An exposed strand edge offers backbone hydrogen bonds, but a binder that pairs with it must also cover the nonpolar side chains alongside and accommodate nearby carboxylates, which are costly to take out of water. This was the problem posed to a nanobody by a site on the damage-inducible protein DinB from Brevibacillus fluminis. All structures here were computed, and outcomes reflect predictions about the interface rather than affinity measurements.

Target sequence: MYDFHIWANLTMLNYLQELPAGMYEQELTSVFPTISSVMPHIYVTDRCWLEIMNGTNMSEALEHSNQIKEEIAKAGIADLKELFSQSAEKYREFFATHENMDAAIVVDNPYAGVRENSYAQIVLQVVNHATYHRGNITAMLRQLGHPSTMTEYALYWYTK

Starting nanobody: QVKLEESGGGLVQAGGSLRLSCAASERLFDNYLVAWFRQAPGAEREFVAVISWKSGSTYYADSVKGRFTISRDNAKVTVYLQMNNLKREDTAVYFCAVSNGNILVRPGLRADYWGQGTQVTVSS

Predicted structure:
């Protein structure tokens, strides 16, 4: 699943890099105000979950996300590609040092309370969250009259 | 730096009750989690219950749900584990633990500070 996540995000970024001038930043009425705001949100959220898996309490990880989100929202696509690549390296380092992904942590969610989640559940959430928001981008592209691109898991099976 | 002292252990008949206490040597910060773990002879240490110091939100291992209650007294800087309807399989050394971050509960254990433990023995 995580290899799909890397492929899907990069595929979307490559597609967005080829959009007509001004479309990436164009304002529209949707869940996000612009297409350009979506991939930065995915990146910041990916980073937040990795901090949590490495032992940071959720409230603190969320605060760190808030501290960087405006800077990341200003990043161009080339910079975002590099940021996602660096994030993927850190996730792979986590996987290399944590052979049992059924291992579980107790996390204090400031909104939902204390609960237990496995690392596998958290990584699935990371993949699922990005898939959800790439769907938003697909709809936003069509609202602007531009063809969308497919980044679904089944397509990934045929790229190996 | 934070020292934890457990007390309240002892010998009790099956079906009986005990209340464990965990006193901290200094004030705990709002974002701390305080947990109870236990270790039976020849077994790995296992998670029992956890409480958020700030909110009082709790979470329990399935094996103790409905029988054990974790609580806190912020003024006394103390966490309690009320253990009711004790069973022979509850026999273990019970450890208090505190973490500023997450607590790893399966497999392996990670917390920032640990107490020395208090013995609970449940006779049949």
């Amino acid at each position: 699943m995580y290899d799909f996540h890397i492929w899907a995000n990069l595929t979307m970024l490559n597609y967005l890099q080829e959009l007509p001038a001004g479309m990436y930043e164009q304002e529209l009425t949707s869940v996000f105000p612009t297409i350009s705001s979506v991939m930065p949100h995915i990146y910041v959220t990916d980073r937040c979950w990795l901090e949590i898996m490495n032992g940071t309490n959720m409230s603190e990880a969320l605060e760190h996300s808030n501290q960087i989100k405006e800077e990341i929202a200003k990043a161009g696509i080339a910079d975002l590609k590099e940021l996602f690549s660096q994030s993927a390296e850190k996730y792979r380092e986590f996987f290399a040092t944590h052979e049992n992904m059924d291992a579980a942590i107790v996390v204090d969610n400031p909104y939902a309370g204390v609960r237990e989640n496995s690392y596998a559940q958290i990584v699935l959430q990371v993949v699922n969250h990005a898939t959800y928001h790439r769907g938003n981008i697909t709809a936003m592209l069509r609202q602007l009259g531009h063809p969308s691109t497919m980044t679904e898991y089944a397509l990934y099976w045929y790229t190996k | 730096q934070v020292k934890l002292e457990e007390s309240g252990g002892g010998l009790v008949q099956a079906g009986g009750s005990l209340r464990l206490s965990c006193a901290a040597s200094e004030r705990l910060f709002d974002n701390y989690l305080v947990a109870w773990f236990r270790q039976a002879p020849g077994a790995e240490r296992e998670f029992v219950a956890v409480i958020s110091w700030k909110s009082g939100s709790t979470y329990y291992a399935d094996s103790v749900k409905g029988r054990f209650t974790i609580s806190r007294d912020n003024a006394k800087v103390t966490v309690y584990l009320q253990m009711n309807n004790l069973k022979r399989e509850d026999t273990a050394v019970y450890f208090c633990a505190v973490s500023n971050g997450n607590i790893l509960v399966r497999p392996g254990l990670r917390a920032d500070y640990w107490g020395q433990g208090t013995q609970v023995t449940v006779s049949s």

Numbering runs sequentially along each chain, not by an antibody scheme, and residues belong to the binder unless marked as the target's. Initially, CDR3 paired with the strand carrying target A104 and V106, while CDR1 and CDR2 met target D108 and CDR2 lay along target G113 to E116.

## Candidate 1

L33F with S52R was predicted to be very damaging. L33 had rested against target D108, and S52 had hydrogen-bonded to it. Both replacements were larger, suggesting crowding, but no reliable pose emerged to confirm this.

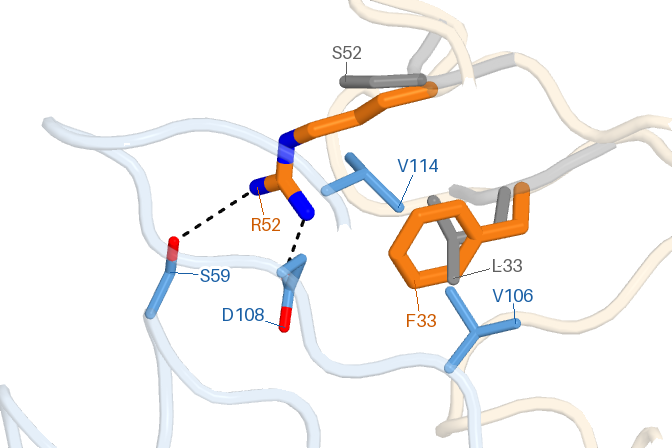
S52R and L33F near target V106 and D108, with old side chains gray, new ones orange and target residues blue. Here and below, any dashes link polar atoms that lie close in one sampled model; the discussion ignores those that don't recur across predictions.

## Candidate 2

Predicted binding was much weaker with Y59P, L104Q and R110H. Y59 had covered target V114, R115 and E116, L104 had met target I105, and R110 had been peripheral. Losing aromatic and aliphatic surface may have mattered, although the complex could not be modelled confidently.

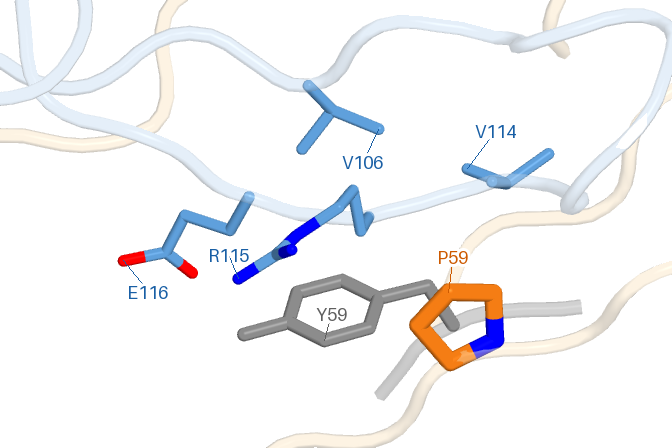
Y59P beside target V114, R115 and E116.

## Candidate 3

P107G increased predicted affinity greatly and became the running best. This CDR3 proline had pressed against target N100 and A103, which glycine only grazed, and V105 lost its packing against target A104. These losses did not explain the gain; perhaps glycine's flexibility relaxed the loop beside the paired strand.

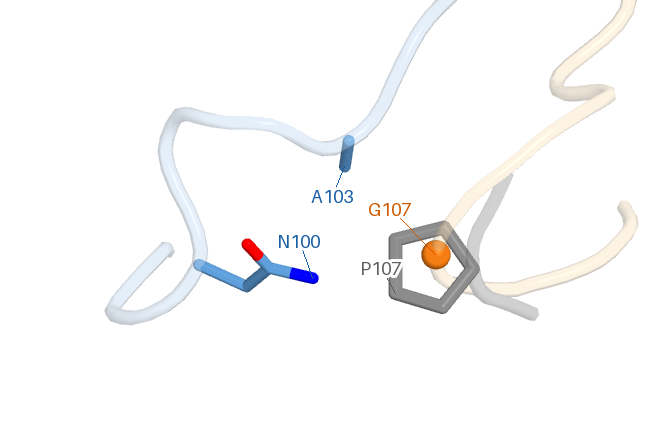
P107G beside target N100 and A103.

## Candidate 4

Together, L33F and N100R were predicted to be very harmful. F33 still met target V106 and D108, but position 100 lost its backbone hydrogen bond to target N57, and binder S57 lost its bond to target V114. This comparison alone could not separate the mutations.

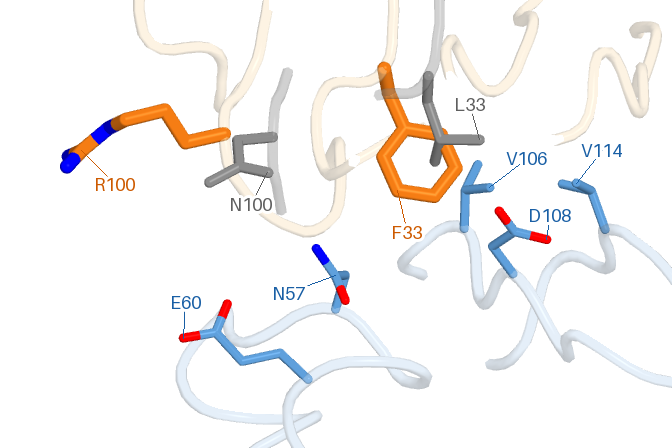
L33F and N100R with target N57, E60, V106 and D108.

## Candidate 5

With Y59D and R106H, predicted affinity decreased. D59 bonded to the backbone of target E116 but gave up tyrosine's packing and brought like charges together. H106 replaced the salt bridge to that glutamate with a hydrogen bond, so both changes plausibly suited the acid less well.

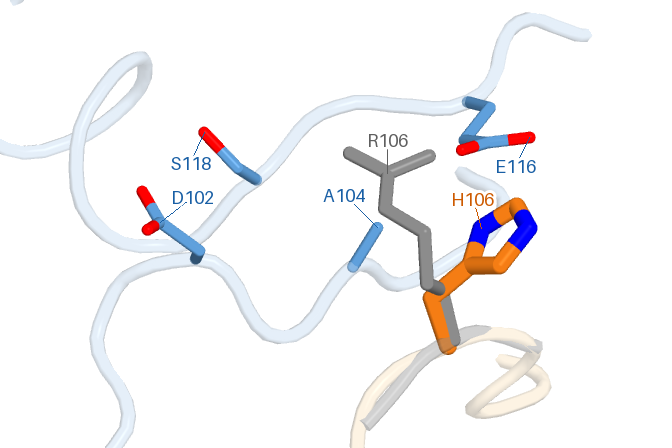
R106H near target D102, A104 and E116.

## Candidate 6

Y59H and N102W made predicted binding far weaker, leaving no dependable pose. N102 had hydrogen-bonded to the backbone of target I52, G55 and T56, a niche probably ill suited to tryptophan. Altered packing at position 59 may also have contributed.

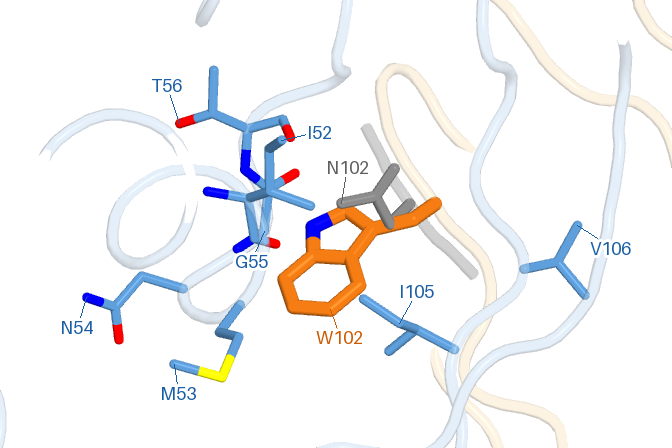
N102W, overlaid on the earlier pose, near target I52, G55 and T56.

## Candidate 7

The pair N102Y and V105L was predicted to be severely damaging. It replaced the hydrogen-bonding asparagine with a ring and enlarged a side chain lying against target V106 and E116. Without a trustworthy pose, the cause remained uncertain.

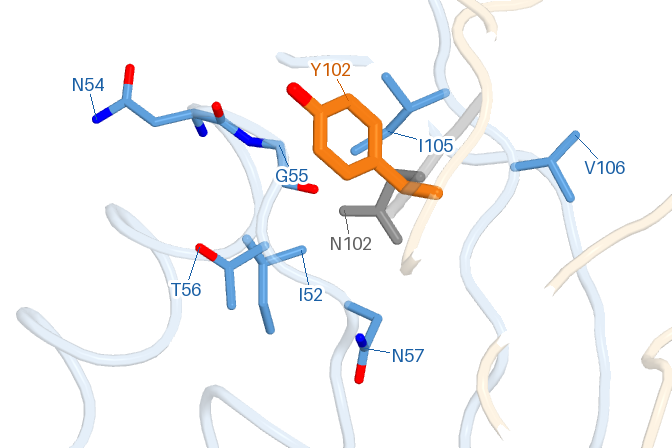
N102Y, overlaid on the earlier pose, near target I52, G55 and T56.

## Candidate 8

N100R alone was predicted to be harmless, with no clear gain, and was not kept. The hydrogen bond to target N57 survived, as a bond made by the backbone can. By inference, L33F was the likelier liability in candidate 4.

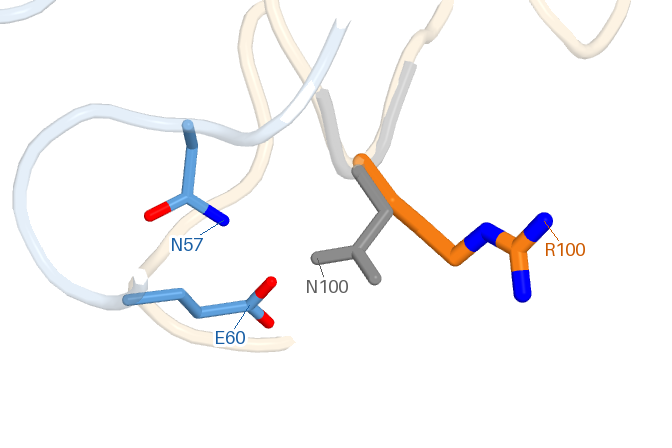
N100R beside target N57 and E60.

## Candidate 9

Predicted affinity decreased with T58E and L104I. Position 58 only brushed target V114 before and after, whereas isoleucine loosened leucine's packing against target A104 and I105. Branching nearer the backbone may have fitted poorly, though the added charge could also have counted.

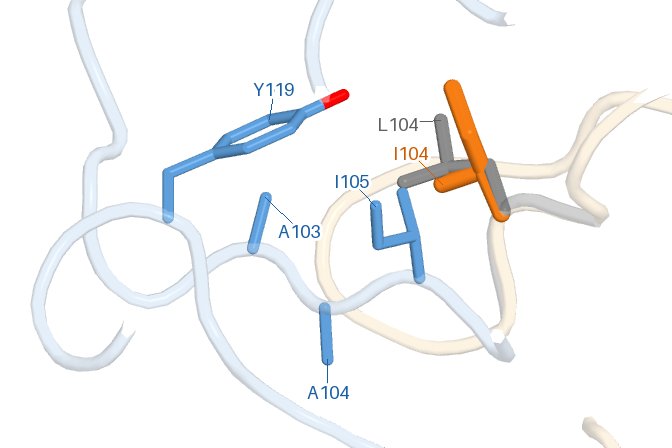
L104I near target A104, I105 and Y119.

## Candidate 10

On its own, L33Y was predicted to be very harmful. Tyrosine left target V106 and D108 for target N57, while binder S52 and S57 lost their hydrogen bonds. Together with the phenylalanine results, this suggested that a ring here disturbed the neighbouring CDR2 contacts.

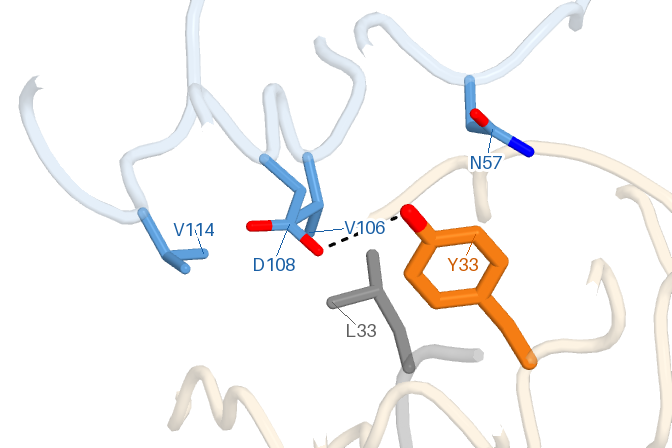
L33Y among target N57, V106 and D108.

## Candidate 11

L33T, N100R and V105I gave stronger predicted binding, and all were carried forward. T33 kept contact with target D108, though not with target V106. R100 formed a salt bridge with target E60, and binder I105 added target A104 to valine's packing partners. Charge pairing and extra nonpolar surface were both plausible benefits, but neither was isolated.

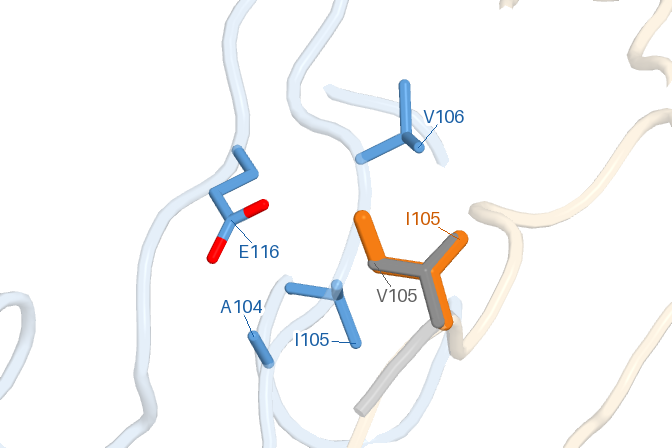
V105I against target A104, V106 and E116.

## Candidate 12

Predicted affinity fell sharply with Y59D, I105V and G107R, and no reliable pose remained. Aspartate replaced a ring next to the acidic target E116, valine trimmed a packing side chain, and arginine displaced the flexible glycine. Any of these could have contributed.

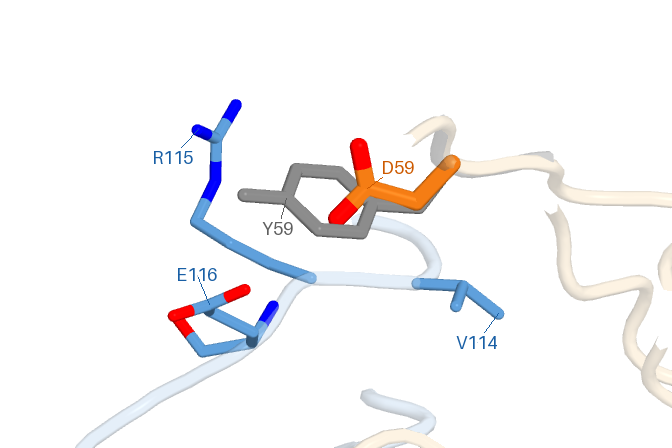
Y59D, overlaid on the earlier pose, beside target V114, R115 and E116.

## Candidate 13

S52T with R106K was predicted to be highly damaging. T52 touched target D108 without serine's hydrogen bond. Lysine kept the salt bridge to target E116 but lost arginine's bond to the backbone of target D102. Preserving a hydroxyl and a charge apparently did not preserve their geometry.

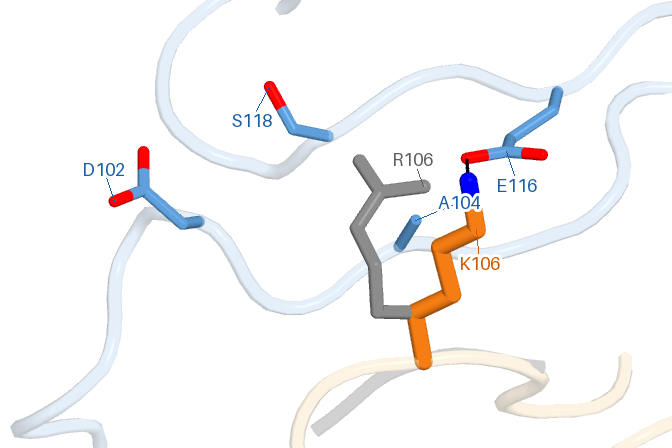
R106K near target D102, A104 and E116.

## Candidate 14

S57N weakened predicted binding. Serine had bonded to the backbone of target V114 and rested on target G113; asparagine bonded to target D108 instead, and T33 lost its packing there. The shorter side chain seemed the better fit.

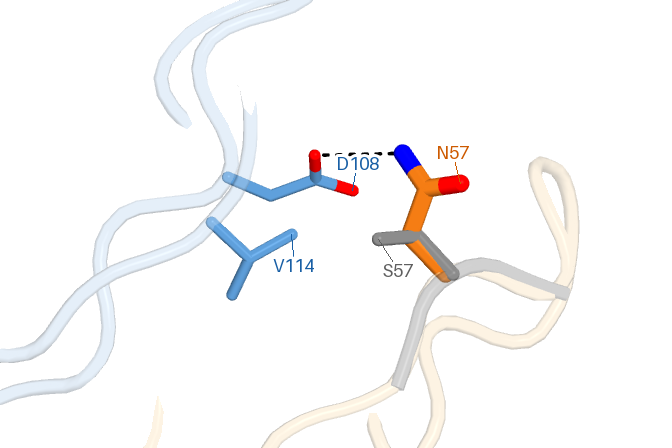
S57N near target D108 and V114, with the old binder overlaid on the new pose.

## Candidate 15

L104T was predicted to be harmful. Threonine only skimmed target I105, against which leucine had packed, and N102 lost one bond to target G55. Like isoleucine, threonine branches close to the backbone, which may have limited its fit.

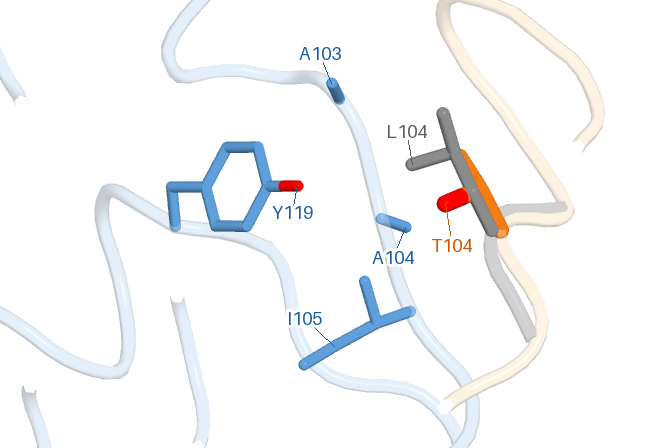
L104T near target A104, I105 and Y119.

## Candidate 16

Y59W and G101R were predicted to be advantageous and entered the running best. Tryptophan retained tyrosine's packing and its hydrogen bond to target E116, while V50 gained contact with target V114. R101 bonded to the backbone of target N54, where glycine had contributed little. Either mutation could have supplied the gain.

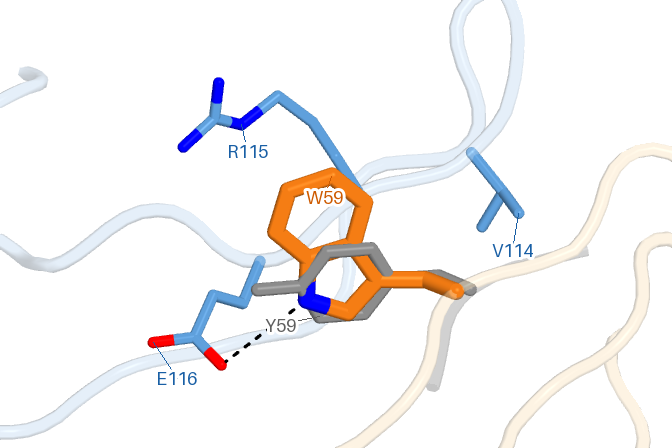
Y59W against target V114, R115 and E116.

## Candidate 17

With V50F, T58D and N102A, predicted binding was much weaker. Alanine kept the backbone pairing with target G55 but lost the bonds to target I52 and T56. F50 no longer packed against target V114, W59 lost its hydrogen bond, and D58 stayed peripheral. The missing amide was one of several possible causes.

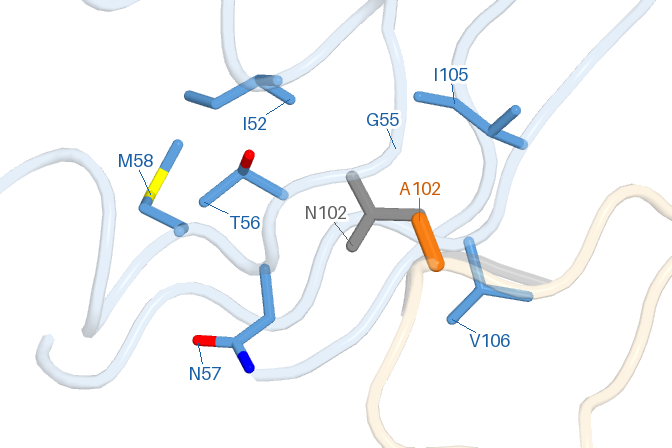
N102A near target I52, G55 and T56.

## Candidate 18

R100Y, R101S and G107A greatly decreased predicted affinity. They removed the arginines that had reached target E60 and N54 and restricted the backbone at position 107. No pose was dependable enough to distinguish these effects.

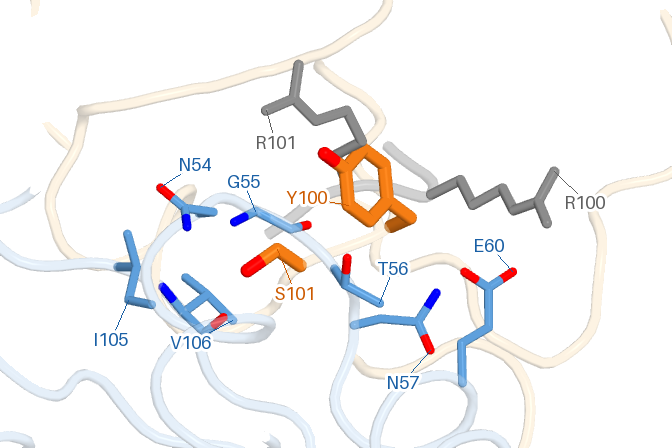
R100Y and R101S, overlaid on the earlier pose, near target N54, N57 and E60.

## The final design

Candidate 16 was the best overall, with far stronger predicted binding than the start and a confidently modelled interface. It carried L33T, Y59W, N100R, G101R, V105I and P107G.

Final sequence: QVKLEESGGGLVQAGGSLRLSCAASERLFDNYTVAWFRQAPGAEREFVAVISWKSGSTWYADSVKGRFTISRDNAKVTVYLQMNNLKREDTAVYFCAVSRRNILIRGGLRADYWGQGTQVTVSS

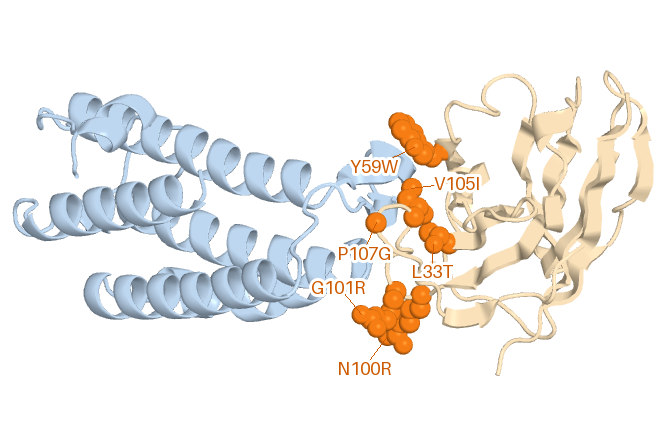
The final complex, with the target pale blue, the binder pale orange and side chains changed from the start as orange spheres.

The predictions favored a CDR3 whose positions 103, 105 and 106 paired through their backbones with target A104 and V106, supported by leucine at 104 and an aliphatic side chain at 105. Glycine at 107 was the only gain isolated by a single mutation. Around this core, the preferred designs used N102 to bond to target backbone, R106 and R100 to pair with target E116 and E60, and R101 to reach target N54, although that evidence came from combined mutations.

Outside CDR3, the predictions favored a large, hydrogen-bonding aromatic at 59, small serines at 52 and 57, and threonine or leucine at 33. They disfavored rings at 33, threonine at 104 and asparagine at 57, along with combinations that replaced N102 or R106 or set an acid beside target E116.